The surface this nanobody covers on its target, a DUF4367 domain-containing protein, runs from the end of a helix into the following loop and across neighboring loops and strands. It offers exposed backbone, hydrophobic side chains and some negative charge.

The target sequence is: MLVSPGIKEYSSLQELVAGIGFEVTDIGGIPFEVEDTSYFSIGVETAQIRYSGANNSLTFRISPGTNDNSGNYEEYGDANIIQIGNEQATIKGNQGKYELAIWNSQGFSYSLSLKKGVSEEELLSMIKSVR

The starting nanobody is: QVQLVESGGGLVQPRGSLRLSCAASGFTFSRYKMSWYRQAPGKEREMVSTILPRDGSTNYSDSVKGRFTISRDNAKNTVYLHMNSLKPEDTAVYYCNAGKGEYGPWGQGTQVTVSS

Here is the predicted structure of the unmutated complex.
């Protein structure tokens, strides 16, 4: 019998960390006013933080390993690789506005997904905030 | 490759003390929750204590609260379990684990036996 990935909501970042078993930090540099923040786990390995505002939202995921954890298989018109210190991030979007970033650092896979695309500079600022 | 190596077990009298150590390698130790579990003969493995990576918050099962202390040394990639006021029911193989326990790597365990 196949077991579907479970989604579990936590009341705080600390409770998410206790449940998922590894360090998770909030993301900085979010280029919209955050009105709500919620904490989840997906399956056994993926931590998720969702930041919601009036006109945009951001989903941030962390899991051990190197596999893409975004759950996003949409095709985008733009796809670039950007350099962040000794590491690289794949960013994807359309017409200079990016909705997805995927990168690996120190044994963890990271992703950012936005409802509405942001500039490369805004995306990079958020990626750097969790380094 | 991830490795966890427990040590410090042995035979001890009731009300005695032991310190267990677990040396870790092959992963970014400071980023993970570390835990001690134990398994007595004929019983399921059970959580004894946990320590979180970020703020160092600890949790203990009711059966050991007040008697056992978990700590970690991120510079040495080592987690400890200081066991005081030992009782015969503490007799078990003790295991350390990283992450969510059930899905993370397990070490070989270290036997703790509290006599009579």
């Amino acid at each position: 019998m196949l077991v579907s990935p479970g989604i579990k909501e936590y009341s705080s970042l600390q409770e998410l960390v206790a449940g998922i078993g590894f360090e998770v930090t909030d993301i900085g540099g979010i280029p919209f006013e955050v009105e709500d923040t919620s904490y989840f786990s997906i399956g056994v390995e993926t931590a998720q933080i969702r930041y919601s505002g009036a006109n945009n939202s951001l989903t941030f995921r962390i899991s051990p390993g190197t596999n893409d954890n975004s759950g996003n298989y949409e095709e985008y018109g733009d796809a670039n690789i950007i350099q962040i210190g000794n590491e690289q991030a794949t960013i994807k979007g359309n017409q200079g506005k990016y909705e997805l970033a995927i990168w690996n650092s120190q044994g963890f896979s990271y992703s950012l997904s936005l409802k509405k695309g942001v500039s490369e500079e805004e995306l990079l600022s958020m990626i750097k905030s969790v380094r | 490759q991830v490795q966890l190596v427990e040590s410090g077990g042995g035979l001890v009298q009731p009300r005695g003390s032991l310190r267990l150590s677990c040396a870790a390698s092959g992963f970014t130790f400071s980023r993970y929750k570390m835990s001690w579990y134990r398994q007595a003969p004929g019983k399921e493995r059970e959580m004894v204590s946990t320590i979180l990576p970020r703020d160092g918050s600890t949790n203990y099962s009711d059966s050991v609260k007040g008697r056992f202390t978990i700590s970690r040394d991120n510079a040495k990639n080592t987690v400890y379990l200081h066991m005081n006021s030992l009782k015969p029911e503490d007799t078990a193989v003790y295991y350390c684990n990283a992450g969510k326990g059930e899905y993370g790597p397990w070490g070989q365990g270290t036997q703790v036996t509290v006599s009579s």

Numbering is sequential along each chain and follows no antibody scheme. Every structure and effect on binding described here comes from computation, not experiment. Each round mutates the parent sequence, meaning the best binder so far.

How does a variant with Arg31 to Lys, Tyr32 to Leu and Gly99 to Phe fare against the target? It is predicted to fare far worse than the parent sequence. In CDR1, Arg31 forms a salt bridge with target Glu23 and Tyr32 lies against target Phe22 and Phe108, while Gly99 in CDR3 grazes target Gly21. The variant cannot be placed reliably, and no single mutation can be blamed.

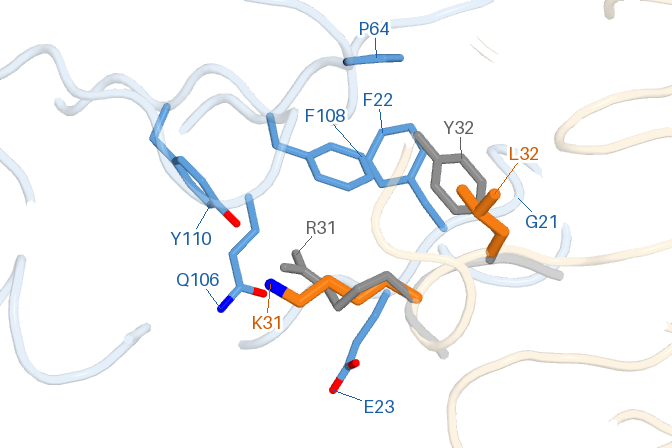
Arg31 to Lys and Tyr32 to Leu near target Phe22, Glu23 and Phe108, with old side chains gray, new ones orange and target residues blue. Only one of the repeated predictions is pictured each time, with dashes for its possible hydrogen bonds; some don't hold up in repeat predictions, and the text doesn't count them.

After Lys33 to His, does the binder attach better? No, it is predicted to attach far less well. Lys33 in CDR1 hydrogen-bonds to the backbone of target Ala18 and Gly21. The variant has no dependable pose, perhaps because a rigid ring fits poorly at the helix end.

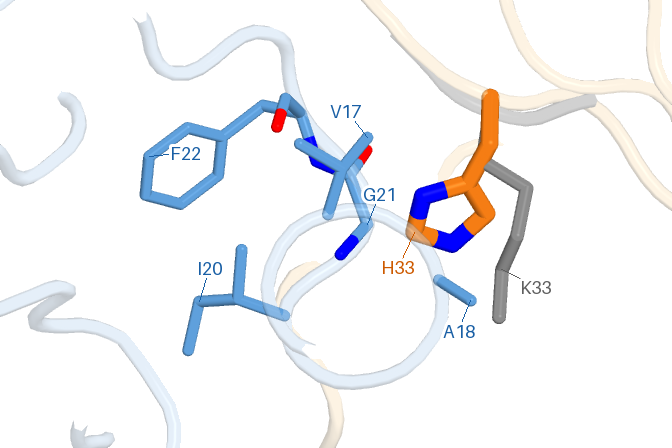
Lys33 to His, laid onto the parent's pose, near target Ala18 and Gly21.

True or false: Arg54 to Gly, Asp55 to Thr and Ser57 to Thr together favor binding? True, by prediction, and this variant becomes the parent sequence. In CDR2, positions 55 and 57 give up hydrogen bonds to target Gln14, and position 54 remains at the margin. Binder Arg31 gains a hydrogen bond to the backbone of target Glu23, which may help, but this round cannot apportion the credit.

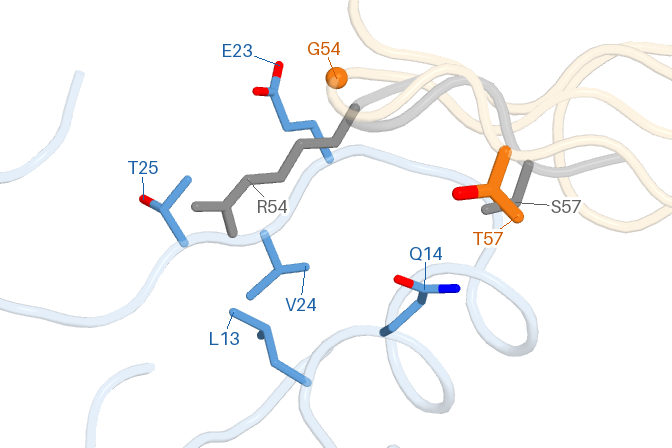
Arg54 to Gly and Ser57 to Thr near target Gln14, Glu23 and Thr25.

Does Arg31 to Ile tighten or loosen the modelled complex? It loosens it greatly, leaving no credible pose. Besides pairing with target Glu23, arginine rests on target Phe108 and hydrogen-bonds to target Tyr110. Isoleucine probably lacks both the reach and the charge for this job.

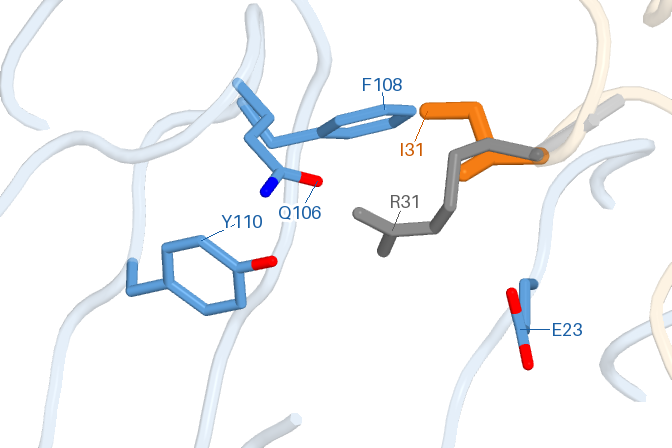
Arg31 to Ile, laid onto the parent's pose, near target Glu23, Phe108 and Tyr110.

How does Tyr32 to Ile fare? It fares worse in the prediction. Isoleucine still meets target Phe22 but loses target Phe108, suggesting that a broad ring spans them better. Binder Arg31 also loses part of its hold on target Glu23, though binder Lys100 picks up target Val44.

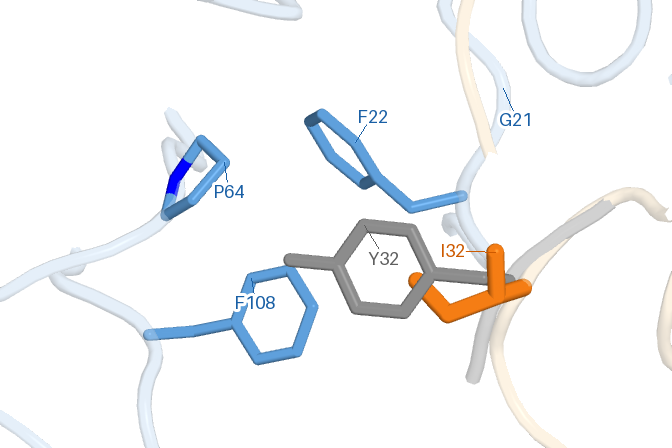
Tyr32 to Ile beside target Phe22 and Phe108.

Does the binder attach better after Leu52 to Phe? No, its computed attachment is far weaker. Leu52 in CDR2 sits against Gln14 and Ala18 on the target helix. The variant's placement is uncertain, and the ring may be too bulky here.

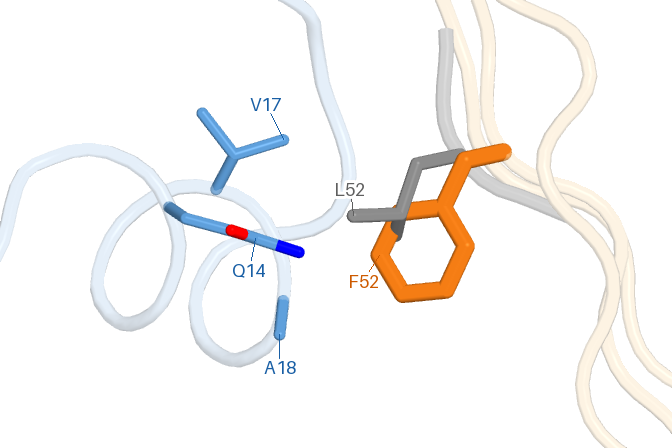
Leu52 to Phe beside target Gln14, Val17 and Ala18.

Is it true that Arg31 to Glu, Leu52 to Arg and Gly54 to Val favor binding? False; they are predicted to disfavor it strongly, and no trustworthy pose emerges. Glutamate would face target Glu23 with a like charge, and arginine would replace leucine's nonpolar contact with the helix. Their effects cannot be separated from that of the valine.

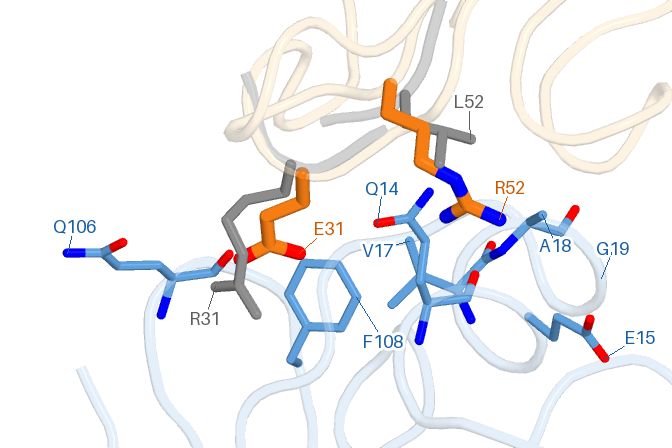
Arg31 to Glu and Leu52 to Arg, laid onto the parent's pose, near target Gln14, Ala18 and Phe108.

Do Thr28 to Lys, Tyr32 to Leu and Lys100 to Gln tighten or loosen the modelled complex? They loosen it greatly. In the parent sequence, Thr28 hydrogen-bonds to the backbone of target Gln106, Tyr32 covers the target phenylalanines, and Lys100 leans on target Ile20. With no reliable structure for the variant, the cause stays open.

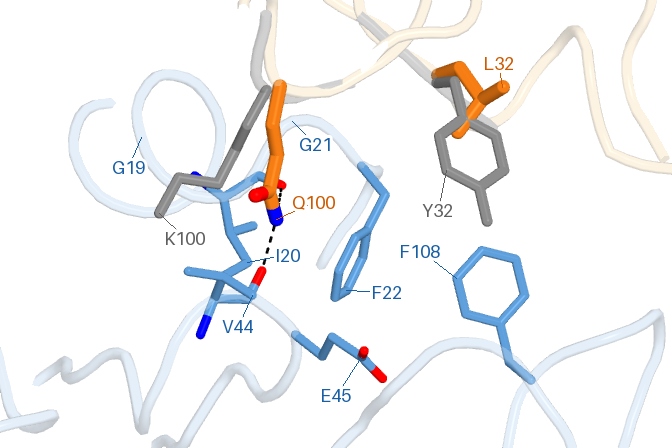
Lys100 to Gln and Tyr32 to Leu near target Ile20, Phe22, Val44 and Phe108.

How does Leu52 to Ile compare with the parent sequence? It is predicted to fare worse. Isoleucine keeps target Gln14 and Ala18 and even adds Val17, but binder Arg31 loses the backbone hydrogen bond it gained earlier. Branching closer to the main chain may shift the fit, so added contact need not be an advantage.

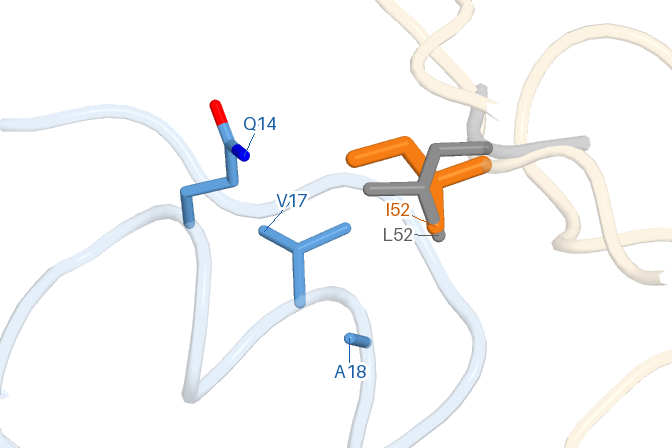
Leu52 to Ile beside target Gln14, Val17 and Ala18.

After Gly54 to Asp, does the binder attach better? No, it is expected to attach far less well. Glycine only brushes target Glu23, whereas aspartate presses a negative charge against it. Repulsion is the likely cause, and binder Arg31 again loses its added bond to that residue's backbone.

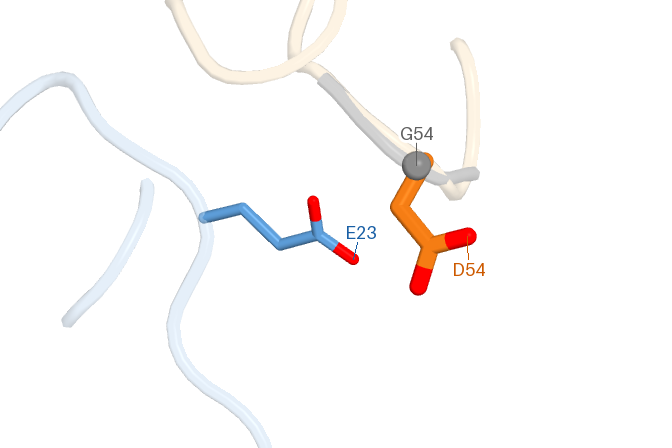
Gly54 to Asp beside target Glu23.

True or false: Arg31 to Leu favors binding? False; predicted binding falls sharply, with no settled pose. Leucine can supply neither the salt bridge to target Glu23 nor the hydrogen bond to target Tyr110. As with isoleucine, a hydrophobic side chain seems insufficient.

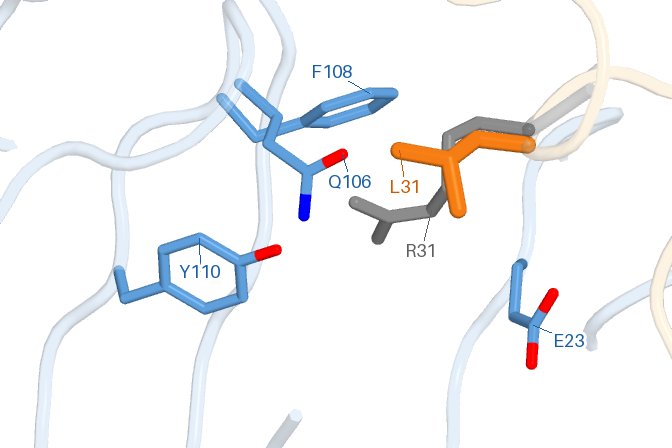
Arg31 to Leu near target Glu23, Phe108 and Tyr110.

In the model, do Arg31 to Val, Lys33 to Ala and Lys100 to Arg tighten or loosen the complex? They loosen it greatly, and the binder has no clear placement. The long side chains reaching target Glu23 and Ala18 are gone, and the one on target Ile20 is altered. Losing Arg31 could suffice, judging from earlier rounds, but this one does not isolate it.

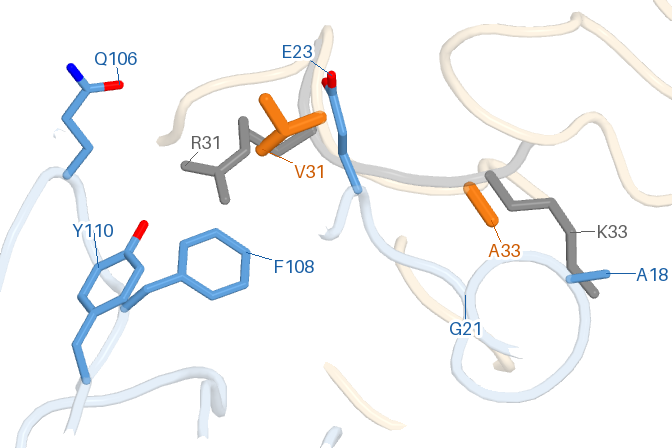
Arg31 to Val and Lys33 to Ala near target Ala18, Gly21, Glu23 and Phe108.

How does Thr28 to Tyr fare? It is predicted to fare better, and it joins the parent sequence. This CDR1 position trades a hydrogen bond to the backbone of target Gln106 for packing against target Gln106 and Gly107. Glycine leaves the loop's backbone exposed, which plausibly gives the flat ring a place to lie.

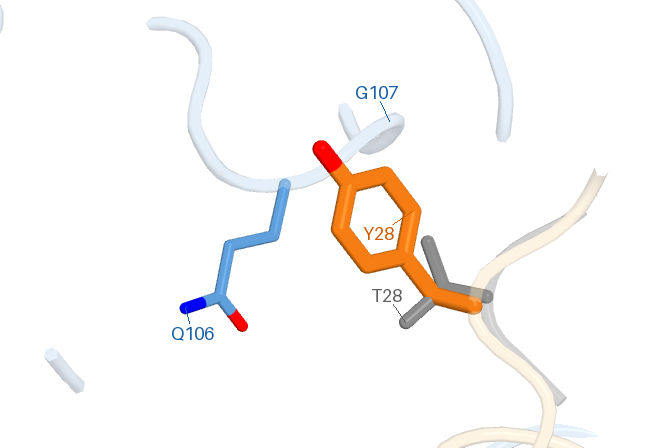
Thr28 to Tyr beside target Gln106 and Gly107.

Does the binder attach better with Lys33 to Leu, Thr57 to Gln and Tyr103 to Thr? No, it attaches less well in the model. Leu33 keeps the main-chain bond to target Gly21 but merely packs against target Ala18, where lysine made a hydrogen bond. Thr103 in CDR3 loses tyrosine's contact with target Val44. These losses apparently outweigh the new hydrogen bond from Gln57 to target Gln14, though each mutation's share is unknown.

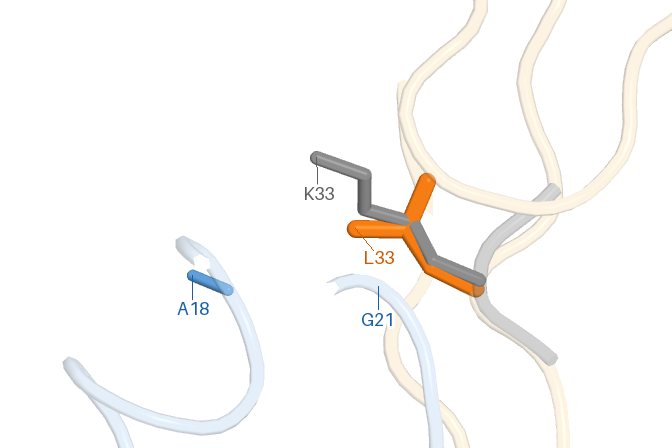
Lys33 to Leu beside target Ala18 and Gly21.

True or false: Gly99 to Asp favors binding? False; it is computed to disfavor binding strongly. Glycine skims target Gly21, while aspartate finds no lasting partner. Binder Leu52 also loses target Gln14, and binder Tyr103 loses target Val44, suggesting that the added side chain disturbs how the nanobody sits.

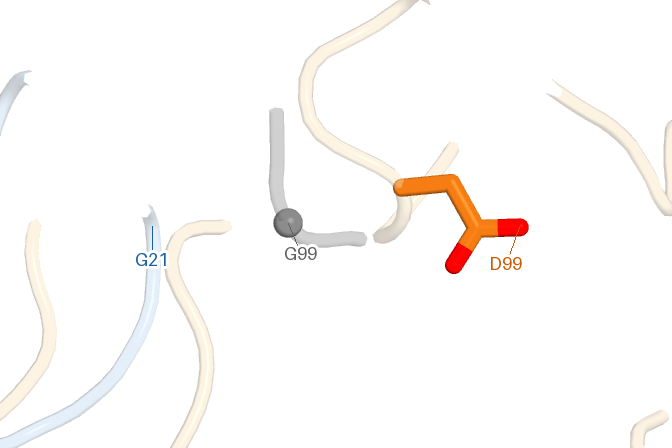
Gly99 to Asp near target Gly21.

Does Lys100 to Asn tighten or loosen the modelled complex? It tightens it, and the mutation is carried forward. Asparagine keeps lysine's contact with target Ile20 and adds hydrogen bonds to the backbone of target Gly19, Ile20 and Val44. Its short amide, both donor and acceptor, seems to draw CDR3 closer: binder Glu102 now meets target Val44, and binder Tyr103 rests on target Ile20 and bonds to its backbone.

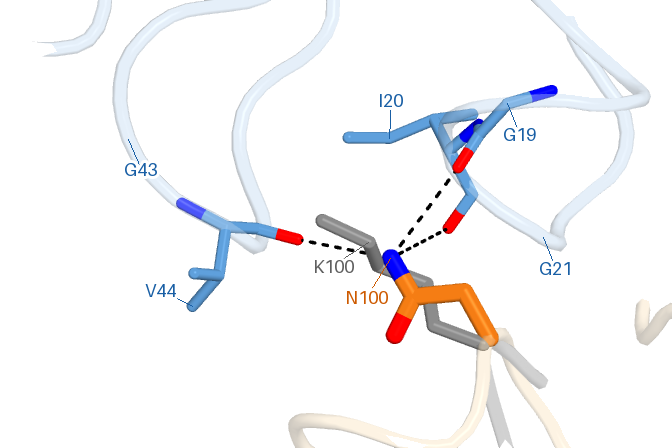
Lys100 to Asn among target Gly19, Ile20 and Val44.

How does Ser30 to Lys fare? It fares about equally in the prediction, so the parent sequence stays. Serine in CDR1 only grazes target Glu23, and lysine makes no persistent contact, so little appears to be lost or gained.

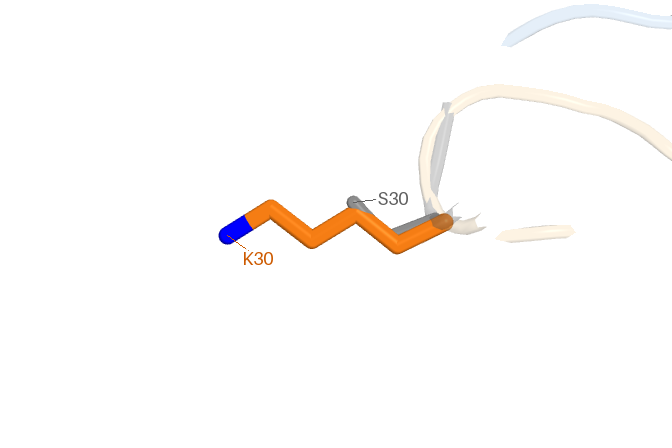
Ser30 to Lys, with no target residue close enough to be drawn.

After Gly54 to Arg, does the binder attach better? No, predicted attachment is about as before, and glycine stays. The restored arginine lies against target Glu23 and forms a salt bridge with it, so the contacts alone do not explain the result. The cost of ordering and desolvating a flexible charged group may cancel the benefit.

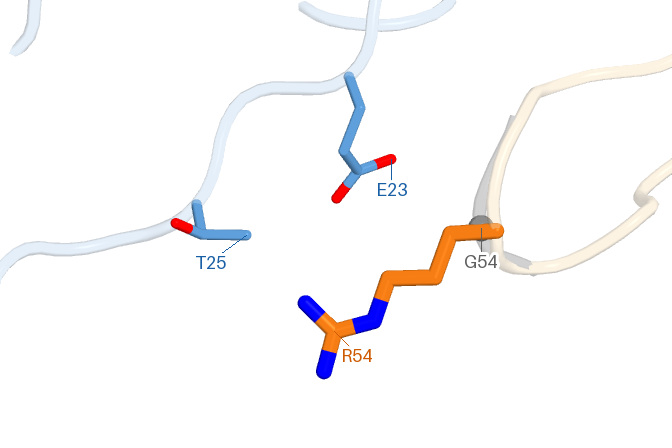
Gly54 to Arg near target Glu23 and Thr25.

The best design overall carries Thr28 to Tyr, Arg54 to Gly, Asp55 to Thr, Ser57 to Thr and Lys100 to Asn. It is predicted to bind far better than the starting nanobody, and its interface is modelled with confidence.

Its sequence is: QVQLVESGGGLVQPRGSLRLSCAASGFYFSRYKMSWYRQAPGKEREMVSTILPGTGTTNYSDSVKGRFTISRDNAKNTVYLHMNSLKPEDTAVYYCNAGNGEYGPWGQGTQVTVSS

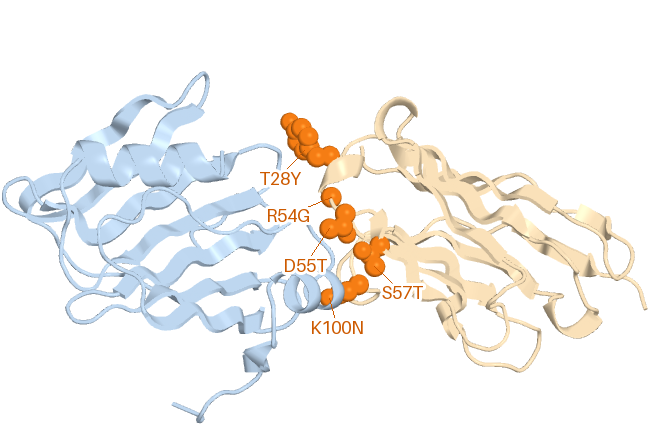
The whole final complex, with the target pale blue, the binder pale orange and the side chains that differ from the start as orange spheres.

What does this target want from a binder? The predictions favor a CDR1 with Arg31 reaching target Glu23, Phe108 and Tyr110, an aromatic Tyr32 across target Phe22 and Phe108, and Lys33 bonding to backbone at the helix end. They also favor a tyrosine at binder position 28, against target Gln106 and Gly107, and a short amide at 100, where it meets exposed target backbone. Binder Tyr103 and the untested Pro53 add packing, and leucine suits position 52 better than isoleucine or phenylalanine. The predictions argue against aliphatic replacements at binder positions 31 and 32, histidine at 33, and aspartate at 54 or 99, where glycine serves well. Extra positive charge at 30 or 54 brings no clear predicted gain.